# A helical minibinder against a MerR family regulator

A tryptophan sat in the middle of this site, with nonpolar and aromatic side chains around it and a strip of acidic residues alongside. The target was a bacterial MerR family transcriptional regulator, and the binder an 80-residue helical miniprotein. All structures here were modeled, so every effect on binding should be read as a prediction.

Target sequence: MGYSIGQVAKKTGLSTHTLRYYEKEGLLPFVRKNGSGLRVFADSDIDWLEMIECLKGVGMPLKGIKQYIDWYREGDTTLPERLEMFKRQKQNLEQQMAMLNKHMEKINYKINLYTEAVKLGSLEQAMNNKKIREEKKKVYDAA

Starting binder: METLKELYRRYRPRLRRRGRRYQEAIERGASAEEIRRERRKLERLARRFRRRAAQIFREAGGDPLEYMFLMMFAEYVFML

Predicted complex (target, then binder):
Amino acid sequence: MGYSIGQVAKKTGLSTHTLRYYEKEGLLPFVRKNGSGLRVFADSDIDWLEMIECLKGVGMPLKGIKQYIDWYREGDTTLPERLEMFKRQKQNLEQQMAMLNKHMEKINYKINLYTEAVKLGSLEQAMNNKKIREEKKKVYDAA
Amino acid sequence: METLKELYRRYRPRLRRRGRRYQEAIERGASAEEIRRERRKLERLARRFRRRAAQIFREAGGDPLEYMFLMMFAEYVFML
Repeated sequence: MGYSIGQVAKKTGLSTHTLRYYEKEGLLPFVRKNGSGLRVFADSDIDWLEMIECLKGVGMPLKGIKQYIDWYREGDTTLPERLEMFKRQKQNLEQQMAMLNKHMEKINYKINLYTEAVKLGSLEQAMNNKKIREEKKKVYDAA
Repeated sequence: METLKELYRRYRPRLRRRGRRYQEAIERGASAEEIRRERRKLERLARRFRRRAAQIFREAGGDPLEYMFLMMFAEYVFML
């Protein structure tokens, strides 16, 4: 049983342009052509595409995914390289989490400021509150 | 004399179903105990699949790229 590129696009939510690009970049090694020269995708190709999308979802660029696949094809001699790649991705995610935490601190400050401003009916009075001023310094003076 | 393709066809629906159950338990905020139980069930099925795939590949051979896919698929089902 096989699917056309258009059927795969419908099933995966990916454009046919994206699918052709993946094939061009060597990310779809199992896709075959039938006797008429048309691309035929199997269930295993759908699962493969989903695996690629999962790796993209954790922030890996396509060239990194290609490198990972190439290392995997070479066998267990590349296990150290694959480990190092995932360690680097972990560090990238940790940096993103730290930035999101800093953004959350700023939003929490804004919520506290405007909660006070609503109570007082005055943004100026809320901004003069000692606790609000100290929280602002803590949030905005940290780099 | 089971092939890698036949093994994949036999296991694919079961592995995907078990993976979906594990992910759905996480998504709905199930207890840690329920999530661990679903993960363990998935682990047992995935391990059986991998061991059989390794046996077939070792004893009967096959396409190394196909074997690679099966190993990756066994890990991927934890991420559904």

The binder's third helix lay across the target's Trp48, Met51 and Tyr72, while its first helix faced the target's Asp43, Asp47 and Glu50. Each design was made from the current lead and compared with it.

## The acidic strip and the nonpolar center

The first design was R16N+L65F+M79F. Binder Arg16 had formed salt bridges with target Asp47 and Glu50, Leu65 had rested on target Pro29, Phe30 and Arg73, and Met79 on target Cys54. The calculation strongly disfavored it, and no reliable complex emerged. Lost charge or added bulk could each have been responsible.

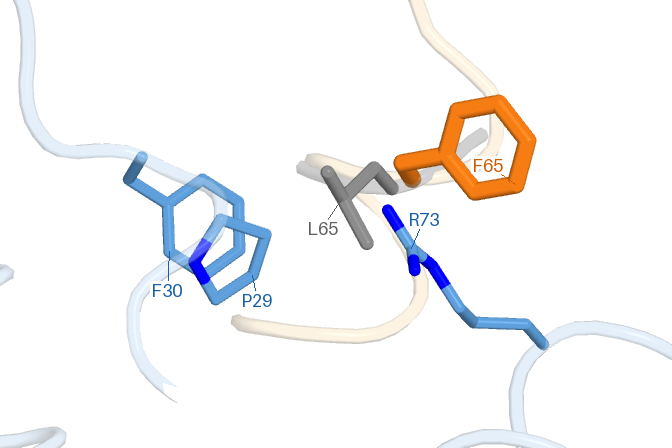
L65F overlaid on the earlier pose near target Pro29, Phe30 and Arg73, with the old side chain gray, the new one orange and target residues blue. Here and below, any dashes link polar atoms that lie close in one sampled model; only those that persist from model to model count as bonds in the text.

R12A+F69M+F73G came next. Binder Arg12 had touched target Asp43 and paired with Asp47, which binder Phe73 also contacted. Binder Phe69 had nestled among target Phe30, Ser44, Asp47, Trp48 and Met51. This design was heavily disfavored and could not be placed with confidence, plausibly because a salt bridge and two aromatic rings went at once.

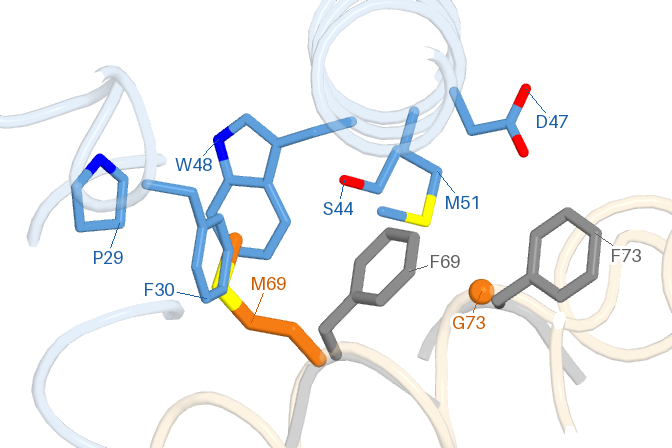
F69M and F73G overlaid on the earlier pose, with target Phe30, Asp47, Trp48 and Met51.

R16K+Y76F+L80M changed the binder's salt-bridging Arg16, its Leu80, which had no steady contact, and its Tyr76, which had hydrogen-bonded to target Glu50 and lain against Glu50, Met51 and Cys54. The calculation favored the combination, making it the current lead. Lys16 kept the salt bridges, Phe76 lay on target Met51, Cys54 and Leu55, and Met80 reached target Glu50, although binder Met72 lost touch with target Met51. Without its hydroxyl, the ring may have settled better into nonpolar surroundings, but no mutation was tested separately.

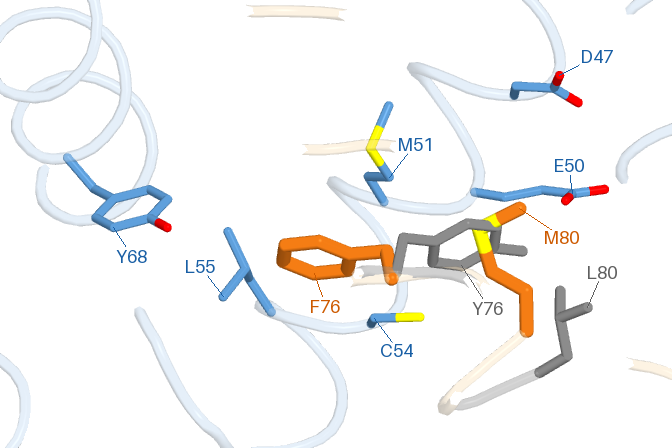
Y76F and L80M beside target Glu50, Met51, Cys54 and Leu55.

## The scaffold and the tyrosine edge

I26E replaced a first-helix residue with no lasting target contact. It was favored by the calculation and carried forward. Glu26 made no steady contact either, but binder Glu75 now hydrogen-bonded to target Tyr68 and Tyr72, and binder Phe76 reached target Tyr68. The effect was presumably indirect, perhaps through a shift in the helices.

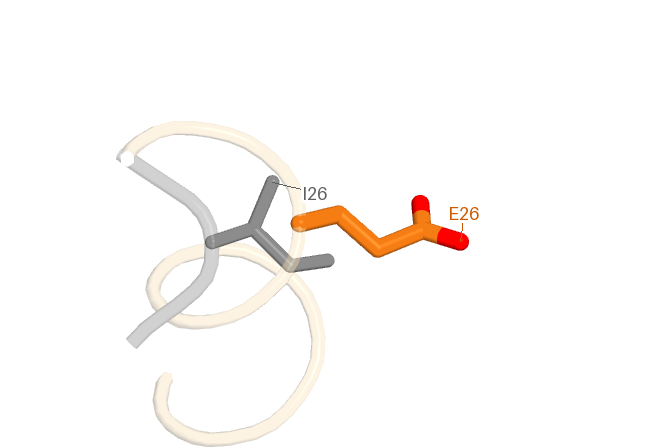
I26E, with no target residue close enough to draw.

In M71L, the residue exchanged was a binder methionine that leaned on target Tyr72. The calculation disfavored the swap. Leu71 kept that contact, and both it and binder Met72 gained backbone hydrogen bonds to the tyrosine, but binder Tyr8 lost its bond to the backbone of target Ser44. A branched side chain may have seated the binder differently.

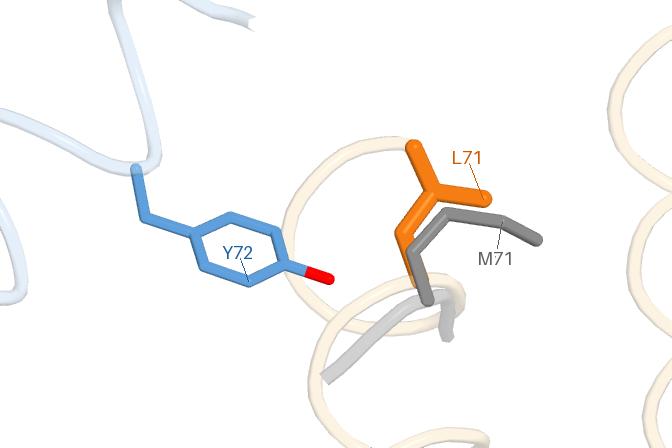
M71L against target Tyr72.

A32P+E66I+M71L combined that mutation with changes to binder Ala32, away from the interface, and Glu66, which only grazed target Phe30. The result was strongly disfavored, with no dependable pose. Proline can disrupt a helix, though its share of the loss was not isolated.

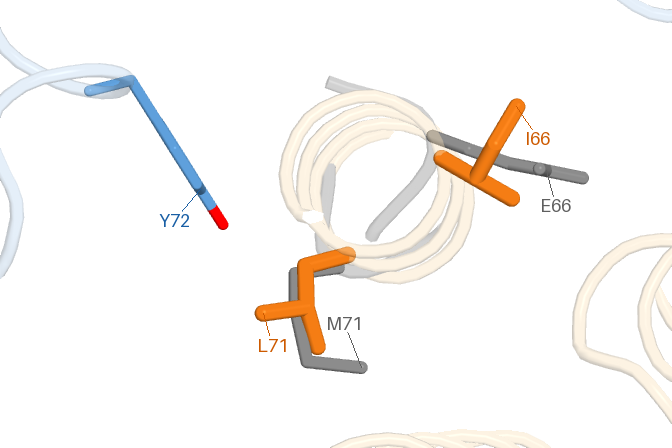
M71L and E66I overlaid on the earlier pose, with target Tyr72.

Next was Y8N+E75N+F76L. Binder Tyr8 had hydrogen-bonded to target Asp47 and the Ser44 backbone, Glu75 to target Tyr68 and Tyr72, and Phe76 had covered target Met51, Cys54, Leu55 and Tyr68. The calculation disfavored this by a wide margin and left the binding mode unresolved. The smaller replacements may have fallen short of their partners.

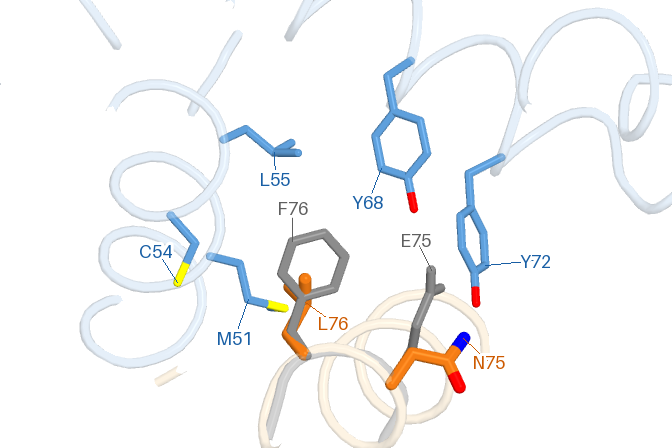
F76L and E75N overlaid on the earlier pose, with target Met51, Cys54, Leu55, Tyr68 and Tyr72.

## Around the tryptophan

E66V+F69L+F73V put aliphatic residues in place of the binder's peripheral Glu66, its Phe69 against target Trp48, and its Phe73 against target Asp47. It was sharply disfavored, and no convincing arrangement was found. Smaller side chains may have left the center underfilled, although the glutamate's removal could also have mattered.

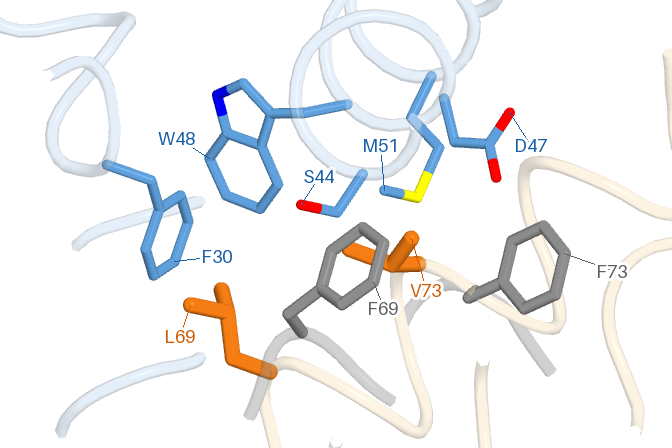
F69L and F73V overlaid on the earlier pose, with target Phe30, Asp47, Trp48 and Met51.

Y8H+L65M+F69L altered the binder's Tyr8, bonded to target Ser44 and Asp47, its Leu65, then on target Phe30 and Arg73, and its central Phe69. The calculation strongly disfavored the set. His8 kept the bond to Asp47 but not to the Ser44 backbone, Met65 added target Pro29, and Leu69 no longer reached target Asp47 or Met51. Binder Glu75 also lost its bond to target Tyr72. Shorter reach at positions 8 and 69 was a plausible cause.

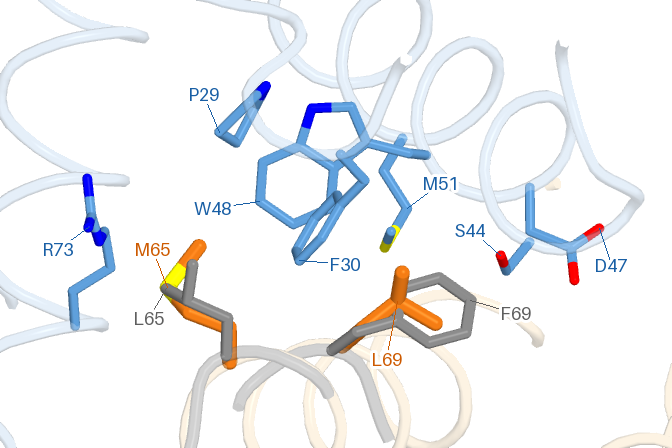
F69L and L65M among target Pro29, Phe30, Trp48, Met51 and Arg73.

E66I was then tried alone, replacing the binder glutamate that brushed target Phe30. It was heavily disfavored, leaving no trustworthy pose. So faint a contact did not explain the result. Isoleucine and valine both remove charge and branch near the backbone, which might unsettle this helix, and position 66 could have contributed to both earlier losses involving it.

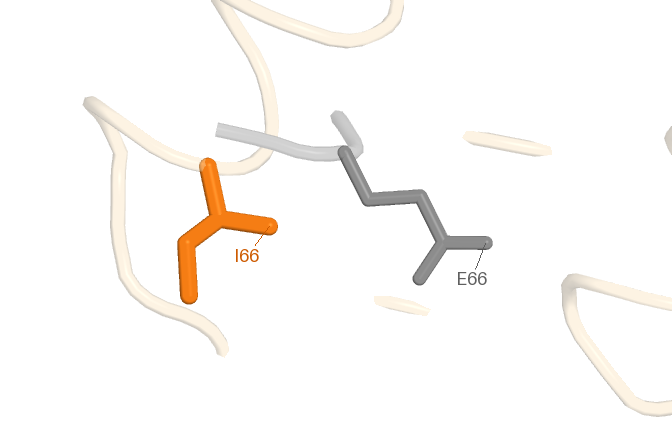
E66I overlaid on the earlier pose, with no target residue close enough to draw.

## The cysteine end and the first helix

R18A+A54R+M79I changed binder Arg18 and Ala54, neither in steady contact, along with Met79, which touched target Cys54. Favored by the calculation, it became the current lead. Ile79 stayed on the cysteine, Ala18 and Arg54 remained off the interface, and binder Met71 gained a backbone hydrogen bond to target Tyr72. Isoleucine may have fitted more snugly, but the distant mutations could equally have helped.

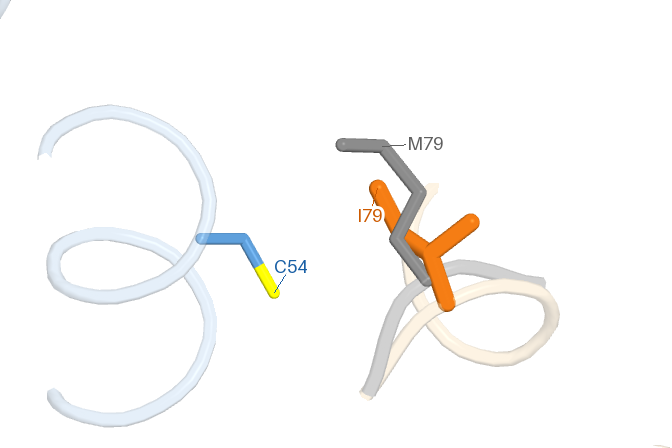
M79I beside target Cys54.

Y8W+R12V+L65G replaced binder Tyr8 and Arg12, both partners of target Asp47, and Leu65, which covered target Pro29, Phe30 and Arg73. The calculation weighed heavily against it and gave no credible complex. Polar pairing and nonpolar cover had probably been lost together.

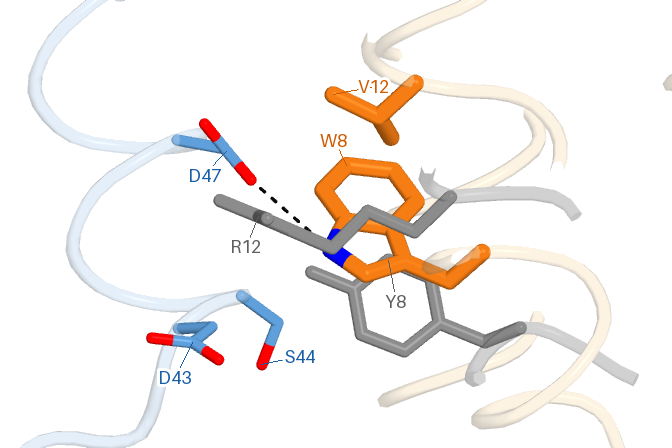
Y8W and R12V near target Asp43, Ser44 and Asp47.

I79V trimmed one carbon from the binder residue resting on target Cys54. This was strongly disfavored. Val79 still touched the cysteine, but binder Met80 lost a contact with target Met51, while binder Met72 picked up target Tyr68. Valine was perhaps too small to keep this end seated.

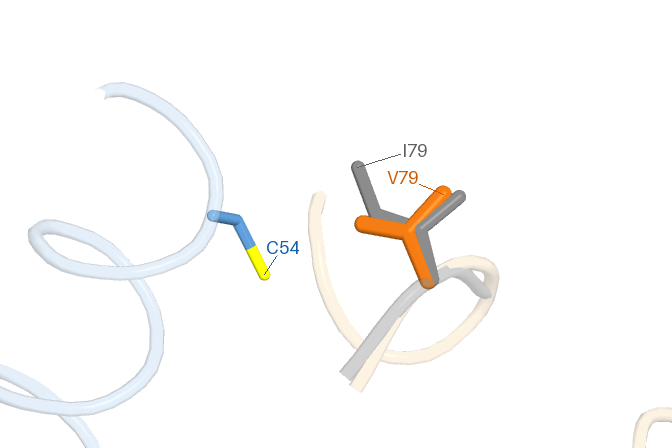
I79V next to target Cys54.

With F76R, arginine replaced the binder ring lying on target Met51, Cys54, Leu55 and Tyr68. The design was disfavored by a large margin and had no well-defined pose. Burying a charge in this largely nonpolar patch was probably costly.

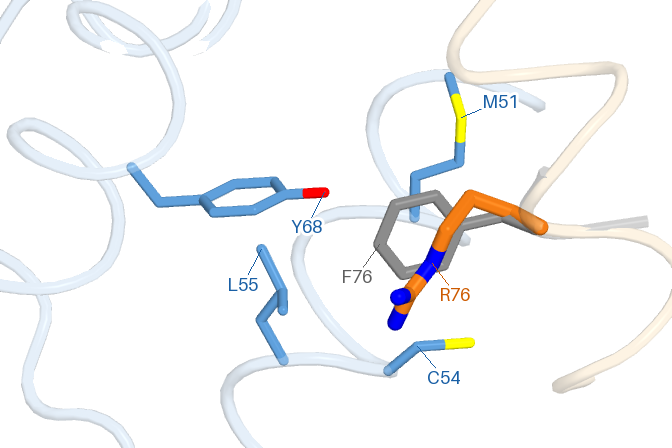
F76R overlaid on the earlier pose, with target Met51, Cys54, Leu55 and Tyr68.

L4F+I35R+I79M altered binder Leu4 and Ile35, both without steady contacts, and returned the residue on target Cys54 to methionine. The calculation markedly disfavored it. Met79 kept its contact, and Phe4 and Arg35 made none, but binder Tyr8, Met71 and Glu75 lost hydrogen bonds to target Ser44, Tyr72 and Tyr68, respectively. Such scattered losses suggested a shifted binder. Since methionine had served at 79 in earlier leads, the scaffold mutations may have contributed.

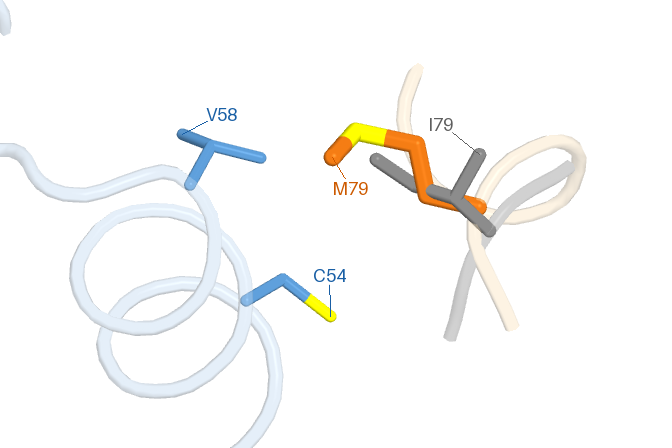
I79M near target Cys54 and Val58.

## The flanks of the third helix

M71Q put an amide in place of the binder methionine that lay on target Tyr72 and shared a backbone hydrogen bond with it. The calculation disfavored the mutation. Gln71 kept the packing but not the bond. Taken with the leucine result, this suggested a preference for a side chain both flexible and nonpolar.

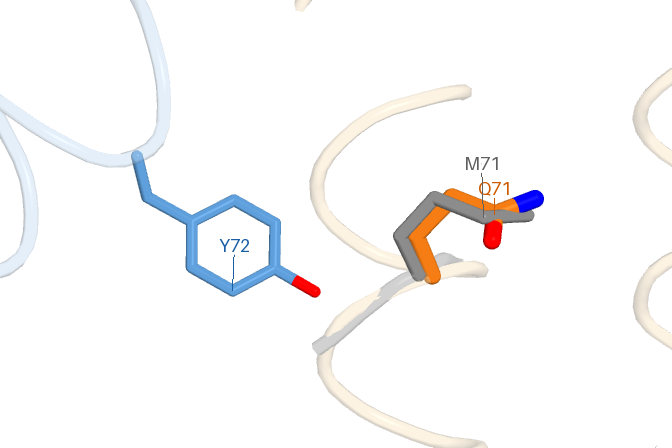
M71Q against target Tyr72.

F73Y added a hydroxyl to the binder ring beside target Asp47. It was strongly disfavored by the calculation. Tyr73 hydrogen-bonded to the aspartate, but binder Phe76 lost target Cys54, and binder Met72 traded target Met51 for Tyr68. Accommodating the hydroxyl may have pulled the helix off its nonpolar seat.

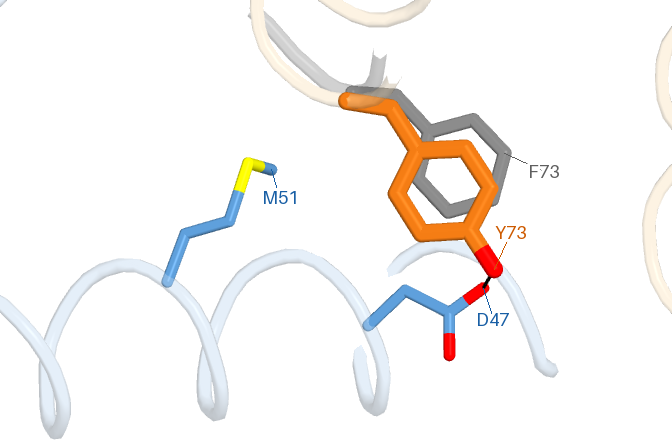
F73Y beside target Asp47 and Met51.

## The whole interface

The best design carried R16K+R18A+I26E+A54R+Y76F+M79I+L80M. The calculation favored it greatly over the start, and its interface was predicted with confidence.

Final binder: METLKELYRRYRPRLKRAGRRYQEAEERGASAEEIRRERRKLERLARRFRRRARQIFREAGGDPLEYMFLMMFAEFVFIM

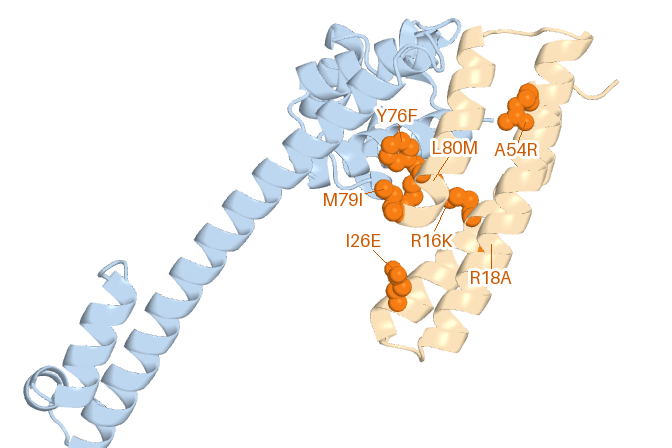
The final complex, with the target pale blue, the binder pale orange and side chains that differ from the start as orange spheres.

The predictions favored a nonpolar third helix with polar support at its edges. Binder Phe69, Met68 and Met72 covered target Trp48, with Leu65 on the target's Pro29 and Phe30 loop. At the other end, the best combination had binder Phe76 on target Met51, Cys54, Leu55 and Tyr68, flanked by Ile79 and Met80. The target's Tyr72 preferred methionine at binder position 71 and shared binder Glu75 with target Tyr68. The acidic strip was met by binder Tyr8, Arg12 and Lys16, although these positions, like 69, were only varied in combination.

The clearest things to avoid at binder positions were arginine at 76, tyrosine at 73, valine at 79, isoleucine at 66, and leucine or glutamine at 71. An added hydrogen bond did not ensure better predicted binding, and residues with little or no target contact could still change the outcome.